Designing a minibinder against a bacterial CoA-binding domain-containing protein

Target sequence: MDLKEIMNYKTYVVLGSTDNEEKYAYKIKKTLLENDCLAVGVPKDYQSIDEVPFEIDVLDFCINPKFGLELLKNSTKNIKAAVFQPGAENQDIENILKEKNIPFIKGCLLVGCSLYGKK

Starting binder sequence: NKLEEKKRKFEELVEIMVDQYMEQAYDFFINEDDEDNKGDDDDDGDKNKIKEKYAEAMLEDQKEQLEEIFEEIFND

Co-folded model of the target and the binder:
């Protein structure tokens, strides 16, 4: 699985400070919306993954791994794929994704949108 | 010129990838307690040690993405 396959998905949850213009989580959410994707932030738009009111195609980890782990551990939502932004990966997170049979990659969604996004 | 345009796009995407890695991965490693924290400290020695420690990991983490960027831009 690569960025090309990820960018075929339409619904995204970005874990991170999606309300802070100085953070990559904000830039990623904005860019996904500009590329005709449905994107929301956790914990900023919804307090938890399970509160997101739609099916999640992609869970994007763009948050300190300490917080990303806690958010994932507390979730029972179905998730089709996951992406780690740089520095957001964590072995415990990866182990949970493997147990849930959720495929994941490391990759920049800004790059993914630039290469494959709808313009 | 098509080749020059492809080179510029490749350099732009690699720069985005590297900038995010250097800013975000470093910040998460140093600032474990606060998502919105902005590091503004002057600590030349610690930054250099951290960069050296992560150099090989950074290259390995970004290898697959670099290959995809290259293939998409130059093998079309």
């Amino acid at each position: 699985m690569d960025l090309k396959e990820i960018m075929n998905y339409k619904t995204y949850v970005v874990l991170g400070s999606t309300d802070n213009e100085e953070k990559y989580a904000y830039k990623i959410k904005k860019t996904l919306l500009e590329n005709d994707c449905l994107a929301v932030g956790v914990p900023k738009d919804y307090q938890s993954i399970d509160e997101v009111p739609f099916e999640i195609d992609v869970l994007d980890f763009c948050i300190n791994p300490k917080f990303g782990l806690e958010l994932l551990k507390n979730s029972t939502k179905n998730i089709k794929a996951a992406v780690f932004q740089p520095g957001a990966e964590n072995q415990d997170i990866e182990n949970i994704l493997k147990e849930k049979n959720i495929p994941f990659i490391k990759g920049c969604l800004l790059v993914g949108c630039s290469l494959y996004g709808k313009k | 010129n098509k080749l020059e345009e492809k080179k510029r796009k490749f350099e732009e995407l690699v720069e985005i990838m590297v900038d995010q890695y250097m800013e975000q991965a470093y910040d998460f490693f140093i600032n474990e307690d606060d998502e919105d924290n902005k590091g503004d400290d002057d600590d030349d020695g610690d930054k250099n040690k951290i960069k050296e420690k992560y150099a090989e990991a950074m290259l390995e983490d970004q290898k697959e993405q670099l290959e995809e960027i290259f293939e998409e831009i130059f093998n079309d």

All structures and outcomes here are computed rather than measured, with each change judged from a prediction of the complex.

What happens when the starting binder takes L13R, A25L and E68Y? Together they are predicted to destabilize the complex severely, and the variant cannot be placed reliably on the target. In the starting binder, Leu13 in the first helix rests on target Leu115, Ala25 grazes target Pro86 and Gly87, and Glu68 in the second helix hydrogen-bonds to target Tyr116 and the backbone of Leu3 and Lys4. A charge beside a leucine may be costly, but no single change can be blamed.

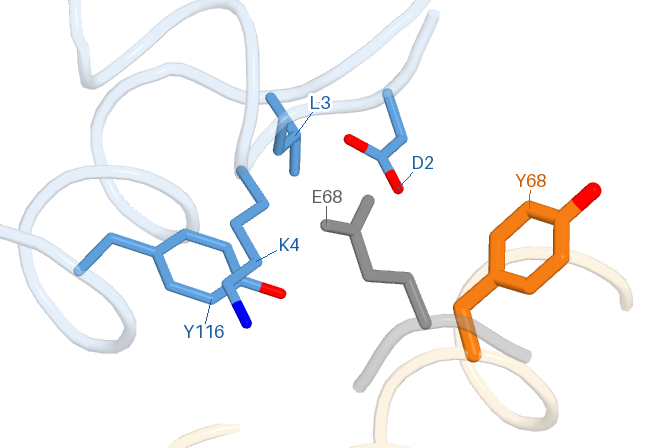
E68Y near target Asp2, Leu3, Lys4 and Tyr116, with the variant laid onto the earlier pose, the old side chain gray, the new one orange and target residues blue. These views use one predicted model apiece and draw its polar contacts as dashes; the text follows the consensus of the predictions, so the two can differ.

How do L13I, Q24P and F28L fare? They are predicted to be very damaging, and the binder's position becomes uncertain. Its Gln24 originally hydrogen-bonds to the backbone of target Pro86, while its Phe28 covers target Cys62 through Pro65, Gly87 and Ala88. Proline tends to break a helix and leucine offers less surface than phenylalanine, so either could contribute.

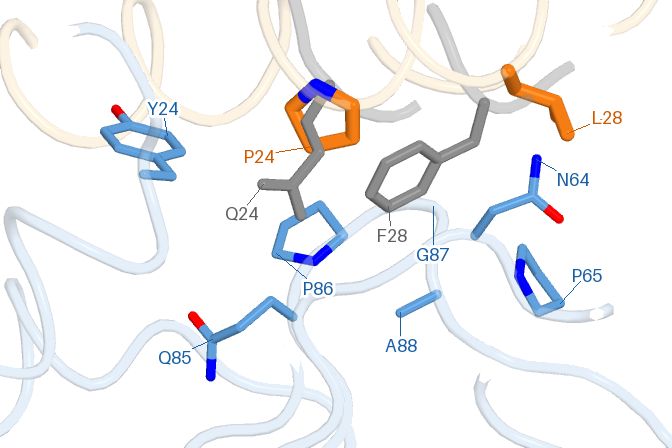
F28L and Q24P near target Asn64, Pro65, Pro86 and Gly87.

Does D33E, at the end of the first helix, make a difference? It is predicted to be tolerated, with no real gain, so the starting design stays. Binder Asp33 forms a salt bridge with target Lys66, whereas the longer glutamate finds no lasting partner. That bridge appears dispensable.

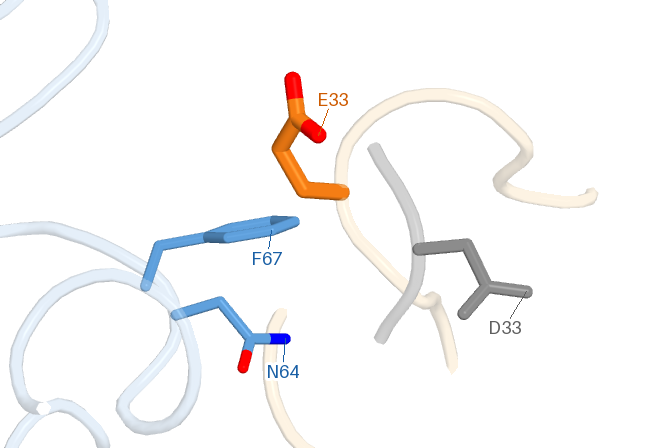
D33E near target Asn64 and Phe67, with the old binder laid onto the new pose.

What about I16Q, Q20F and E72W? This variant is expected to hurt badly and yields no trustworthy arrangement. Before the changes, binder Ile16 meets target Leu110, binder Gln20 sits against target Tyr24 and Pro86, and binder Glu72 lies along target Leu115 and Tyr116. Losing a hydrophobic side chain while adding bulky rings may spoil the fit.

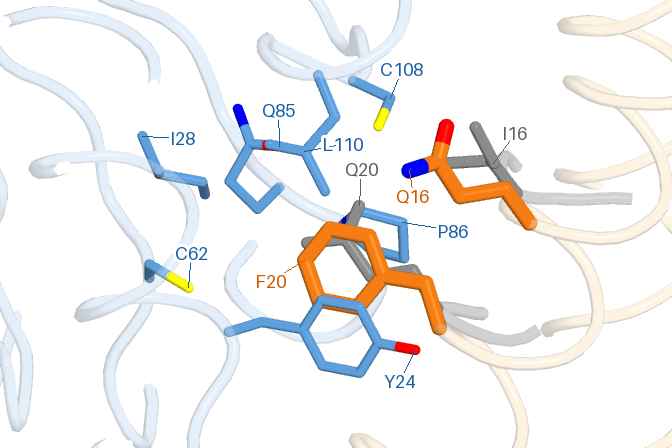
Q20F and I16Q near target Tyr24, Gln85, Pro86 and Leu110.

What does reversing a charge in the binder's loop, E35K, do? The complex is predicted to be about as stable as before, and the change is not kept. Binder Glu35 hydrogen-bonds to the backbone of target Ser17 and Asn64 and touches Ile63 and Phe67. Lysine retains none of this, and binder Asp33 and Asp36 lose their salt bridges too, suggesting that the loop contributes little.

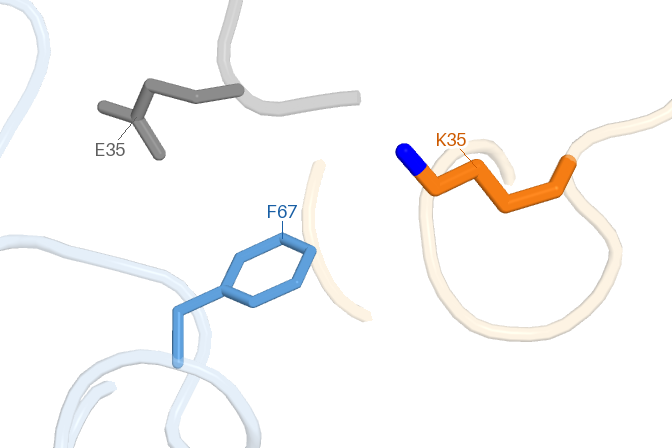
E35K near target Phe67, with the old binder laid onto the new pose.

Where do I16R, D36E and D61Q lead? They are predicted to destabilize the complex, leaving its geometry in doubt. Binder Asp36 originally pairs with target Lys44, and binder Asp61 sits near the like charge of target Glu89. Removing that repulsion sounds useful, but the variant also puts a charge where binder Ile16 met target Leu110, which may outweigh any benefit.

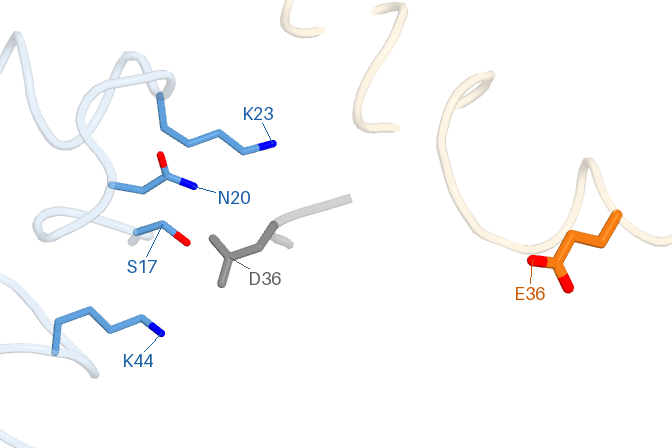
D36E near target Ser17 and Lys44, with the variant laid onto the earlier pose.

And M17F, A25S and E72R together? They are expected to hurt, and no dependable binding mode emerges. In the starting binder, Met17 only brushes target Val111, Ala25 is at the edge of contact, and Glu72 leans on target Leu115 and Tyr116. These contacts do not reveal the cause.

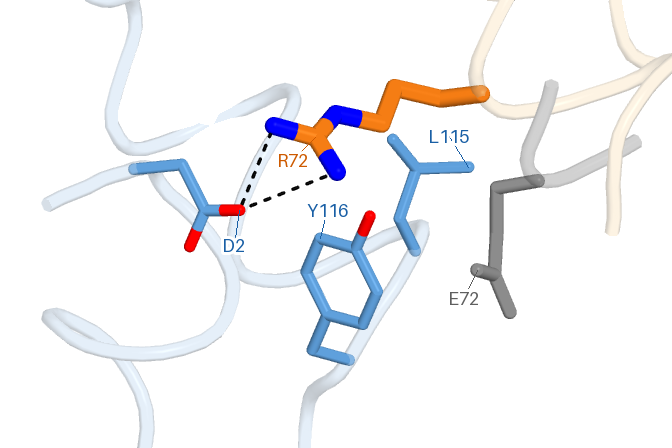
E72R near target Asp2, Leu115 and Tyr116.

What does Q20V do alone? It is predicted to stabilize the complex, and this variant becomes the best design so far. Valine keeps the glutamine's contacts with target Tyr24 and Pro86 but gives up its hydrogen bond to target Gln85. The binder shifts, bringing its Leu13 and Met17 against target Val111 and its Asp19 against target Tyr24, while its Phe28 leaves target Cys62 and Ile63. A compact nonpolar side chain probably lets the helix settle better between the tyrosine and proline rings.

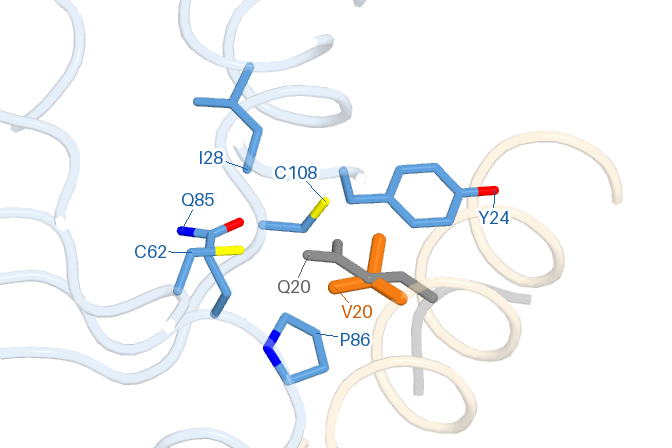
Q20V near target Tyr24, Gln85 and Pro86.

With Val20 in place, what comes of E68D? It is predicted to be tolerated without improving anything, so glutamate stays. The shorter side chain loses the hydrogen bonds to target Leu3, Lys4 and Tyr116, but also escapes the like charge of target Asp2. Meanwhile binder Gln62 gains a hydrogen bond to target Glu89. Losses and gains may cancel.

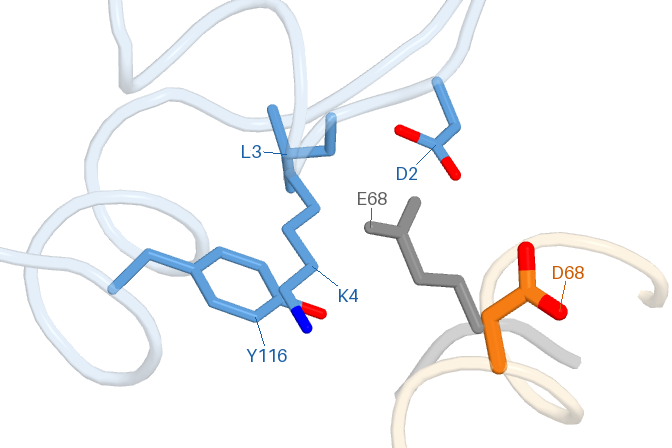
E68D near target Asp2, Leu3, Lys4 and Tyr116.

What follows from K9R, Q24I and E72A? The combination is predicted to be advantageous, and all three are carried forward. Binder Arg9 hydrogen-bonds to the backbone of target Ser114, which lysine hardly reached. Binder Ile24 contacts target Cys62 and Ala88 as well as Gly87, the glutamine's only partner, and binder Ala72 keeps target Leu115 while releasing Tyr116. Fuller nonpolar packing and the new hydrogen bond are both plausible sources of the gain.

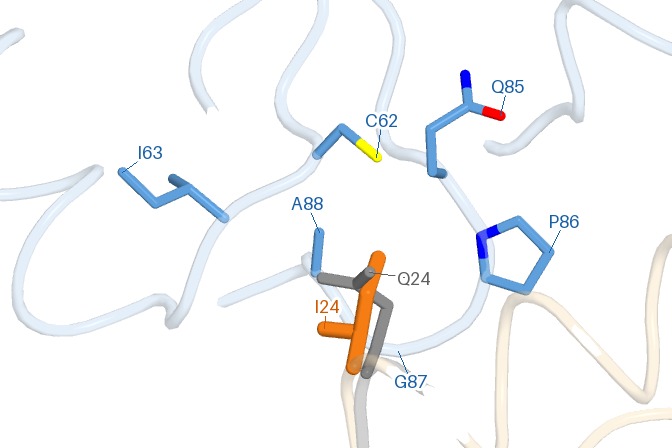
Q24I near target Cys62, Gly87 and Ala88.

How does the best design so far respond to I16K, D19E, M58F and E68D? The predicted damage is large. Binder Glu19 adds a hydrogen bond to target Tyr24, but Lys16 nearly loses target Leu110, Phe58 loses the methionine's contact with target Pro86, and Asp68 again disengages. Since E68D was tolerated alone in an earlier design, the lost hydrophobic contacts are the likelier culprits.

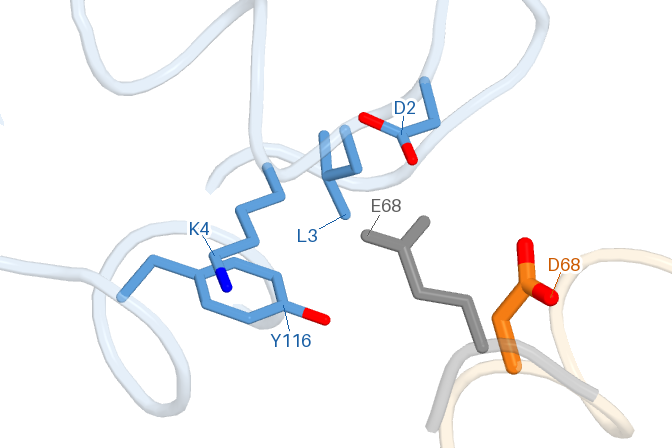
E68D near target Asp2, Leu3, Lys4 and Tyr116.

What of R9N, I24M and E68V? This set is expected to hurt. Binder Met24 keeps the isoleucine's partners and adds target Ile63, but Asn9 no longer hydrogen-bonds to target Ser114, and Val68 merely skims target Tyr116. Shortening side chains at both 9 and 68 may loosen this end of the interface.

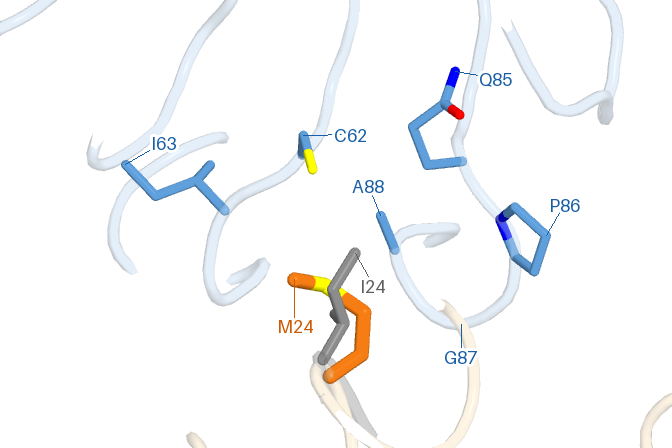
I24M near target Cys62, Ile63, Gly87 and Ala88.

How do I16L, Q62Y, E68V and I73V play out? They are predicted to destabilize the complex. Binder Leu16 reaches target Tyr24 as well as Leu110, and binder Tyr62, unlike the loosely placed glutamine, lies against target Pro86 and Lys106 and hydrogen-bonds to Gly87 and Glu89. Binder position 73 remains marginal. However, Val68 sheds the glutamate's hydrogen bonds, and binder Asp61 loses a salt bridge to target Lys106. New contacts do not guarantee a better prediction.

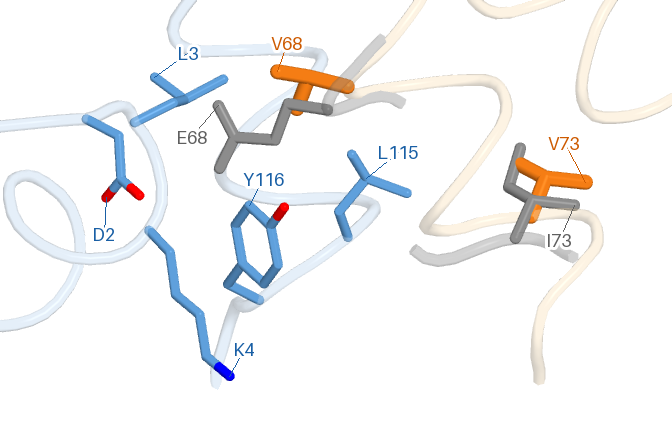
E68V and I73V near target Leu3, Lys4, Leu115 and Tyr116.

What is the effect of K2L, F28V, D33N and Q65M? They are expected to help, and the variant becomes the best design so far. Binder positions 2 and 33 have no persistent target partner before or after, while Val28 touches target Pro65 as well as Asn64. In the second helix, Met65 trades the glutamine's hydrogen bond to the backbone of target Cys108 for packing against Cys108 and Val111, keeping Leu3 and Gly107. A flexible nonpolar chain plausibly suits this hydrophobic patch, though it is not tested alone.

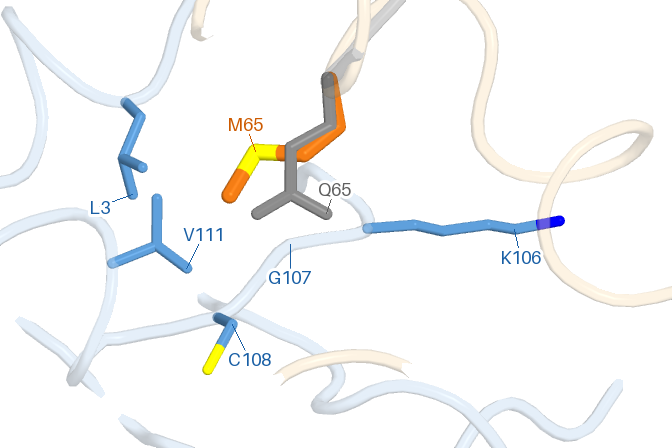
Q65M near target Leu3, Gly107, Cys108 and Val111.

What does M17Q do by itself? The change is predicted to be damaging. Glutamine keeps the methionine's contact with target Val111 and adds Cys108, while binder Gln62 slips off target Lys106. The amide gains no hydrogen bond, so the cost may come from placing a polar group against a nonpolar surface.

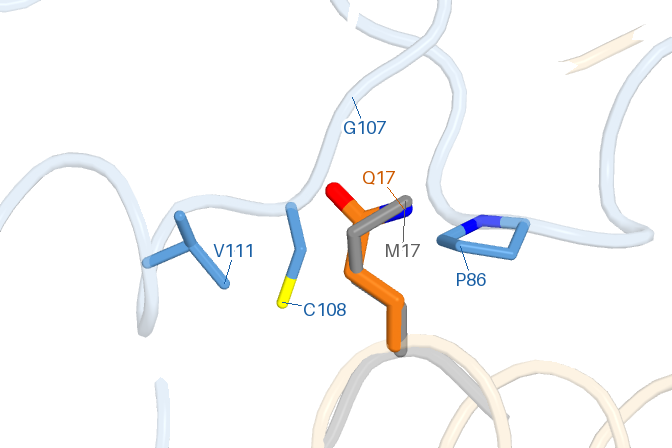
M17Q near target Cys108 and Val111.

Now what about L13I, M17Y, Q62N and M65E? A large destabilization is predicted. Binder Ile13 keeps the leucine's partners, and Tyr17 spreads over target Pro86, Gly107, Cys108 and Val111, hydrogen-bonding to the Cys108 backbone. But binder Asn62 pulls back from target Lys106, and Glu65 abandons the methionine's patch to touch only that lysine. Putting a charge at a hydrophobic site is a likely cause, although crowding by the tyrosine could contribute.

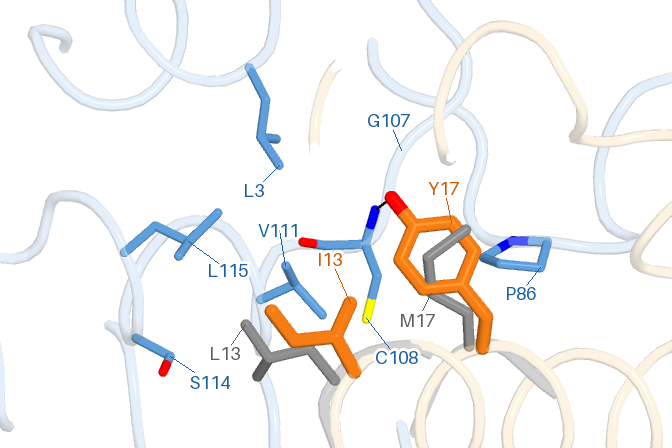
M17Y and L13I near target Pro86, Cys108, Val111 and Leu115.

How do N1S, E56K and Q62H turn out? They are predicted to stabilize the complex, and all are kept. Binder positions 1 and 56 make no lasting target contact in either form. Binder His62 touches target Pro86 as well as the glutamine's partner, Lys106, and binder Asp61 gains a backbone hydrogen bond to that lysine. A ring against proline may be favorable, but indirect effects of the other changes cannot be excluded.

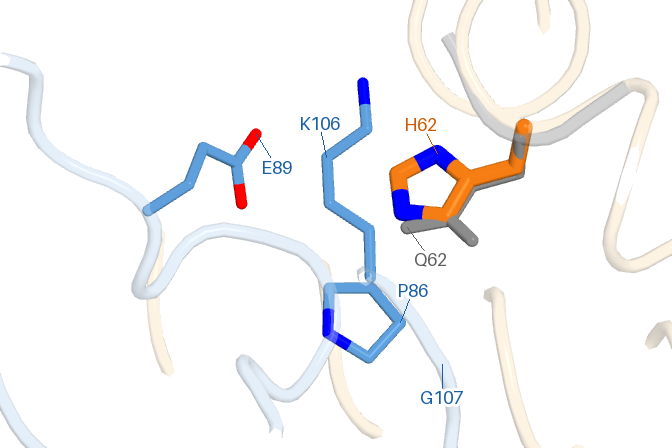
Q62H near target Pro86 and Lys106.

What does M17Q do in this new setting? Again it is expected to hurt. Binder Met17 now only lightly meets target Pro86, Cys108 and Val111, and glutamine sits more closely against the latter two. Binder His62 gains a hydrogen bond to target Glu89, while binder Asp61 loses its backbone bond to target Lys106. The repeated result suggests that polarity matters more here than closeness.

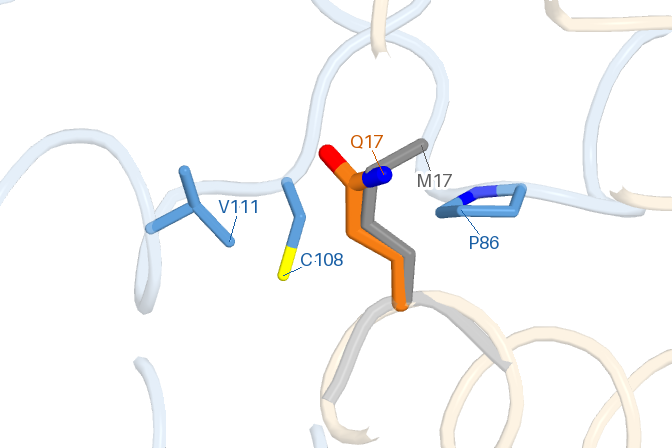
M17Q near target Pro86, Cys108 and Val111.

And if M17Q comes with D27E and D36I? The variant is predicted to be severely damaging. Binder Glu27 preserves the salt bridge to target Lys23, and binder position 36 stays unengaged. Gln17 again meets target Cys108 and Val111, but binder Asp61 loses its bonds to target Lys106 and binder Met65 leaves Val111. The contacts do not show how the added changes deepen the loss.

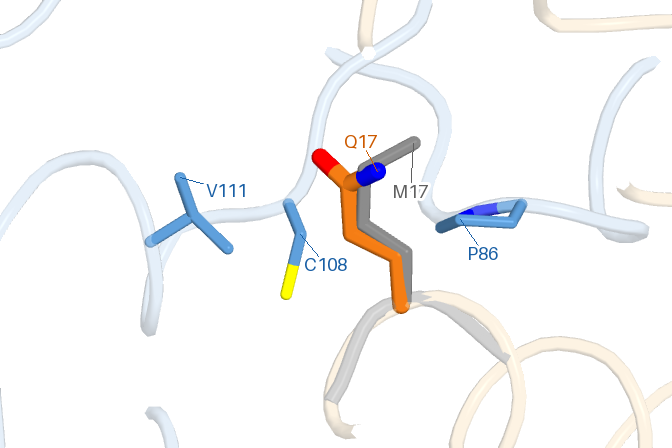
M17Q near target Pro86, Cys108 and Val111.

The best design overall carries N1S, K2L, K9R, Q20V, Q24I, F28V, D33N, E56K, Q62H, Q65M and E72A. Its interface is modelled with confidence, and the complex is predicted to be far more stable than at the start.

Final binder sequence: SLLEEKKRRFEELVEIMVDVYMEIAYDVFINENDEDNKGDDDDDGDKNKIKEKYAKAMLEDHKEMLEEIFEAIFND

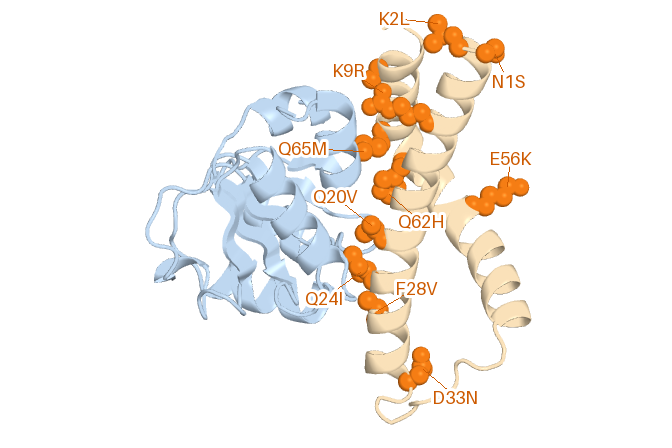
The whole final complex, with the target pale blue, the binder pale orange and side chains that differ from the start as orange spheres.

What, then, does this target want? The predictions favor a largely nonpolar face shared by two helices. The clearest case is a compact hydrophobic residue at binder position 20, against target Tyr24 and Pro86. Around it, the favored design places binder Ile24 on target Cys62, Gly87 and Ala88, Ile16 on Leu110, and Met58 and His62 on Pro86. Binder Leu13, Met65, Ile69 and Ala72 cover the patch formed by target Leu3, Cys108, Val111 and Leu115. Support for most of these comes from grouped changes or contacts alone.

At the rim, the favored design has polar partners: binder Arg9 for target Ser114, Asp27 for Lys23, and Asp61 for Lys106. Binder position 68 accepts glutamate or aspartate, and positions 33 and 35 appear forgiving. The predictions argue most directly against glutamine in place of binder Met17. Less directly, they warn against charges at binder positions 13, 16 and 65, polar residues at 16, a bulky ring at 20, and proline within the first helix.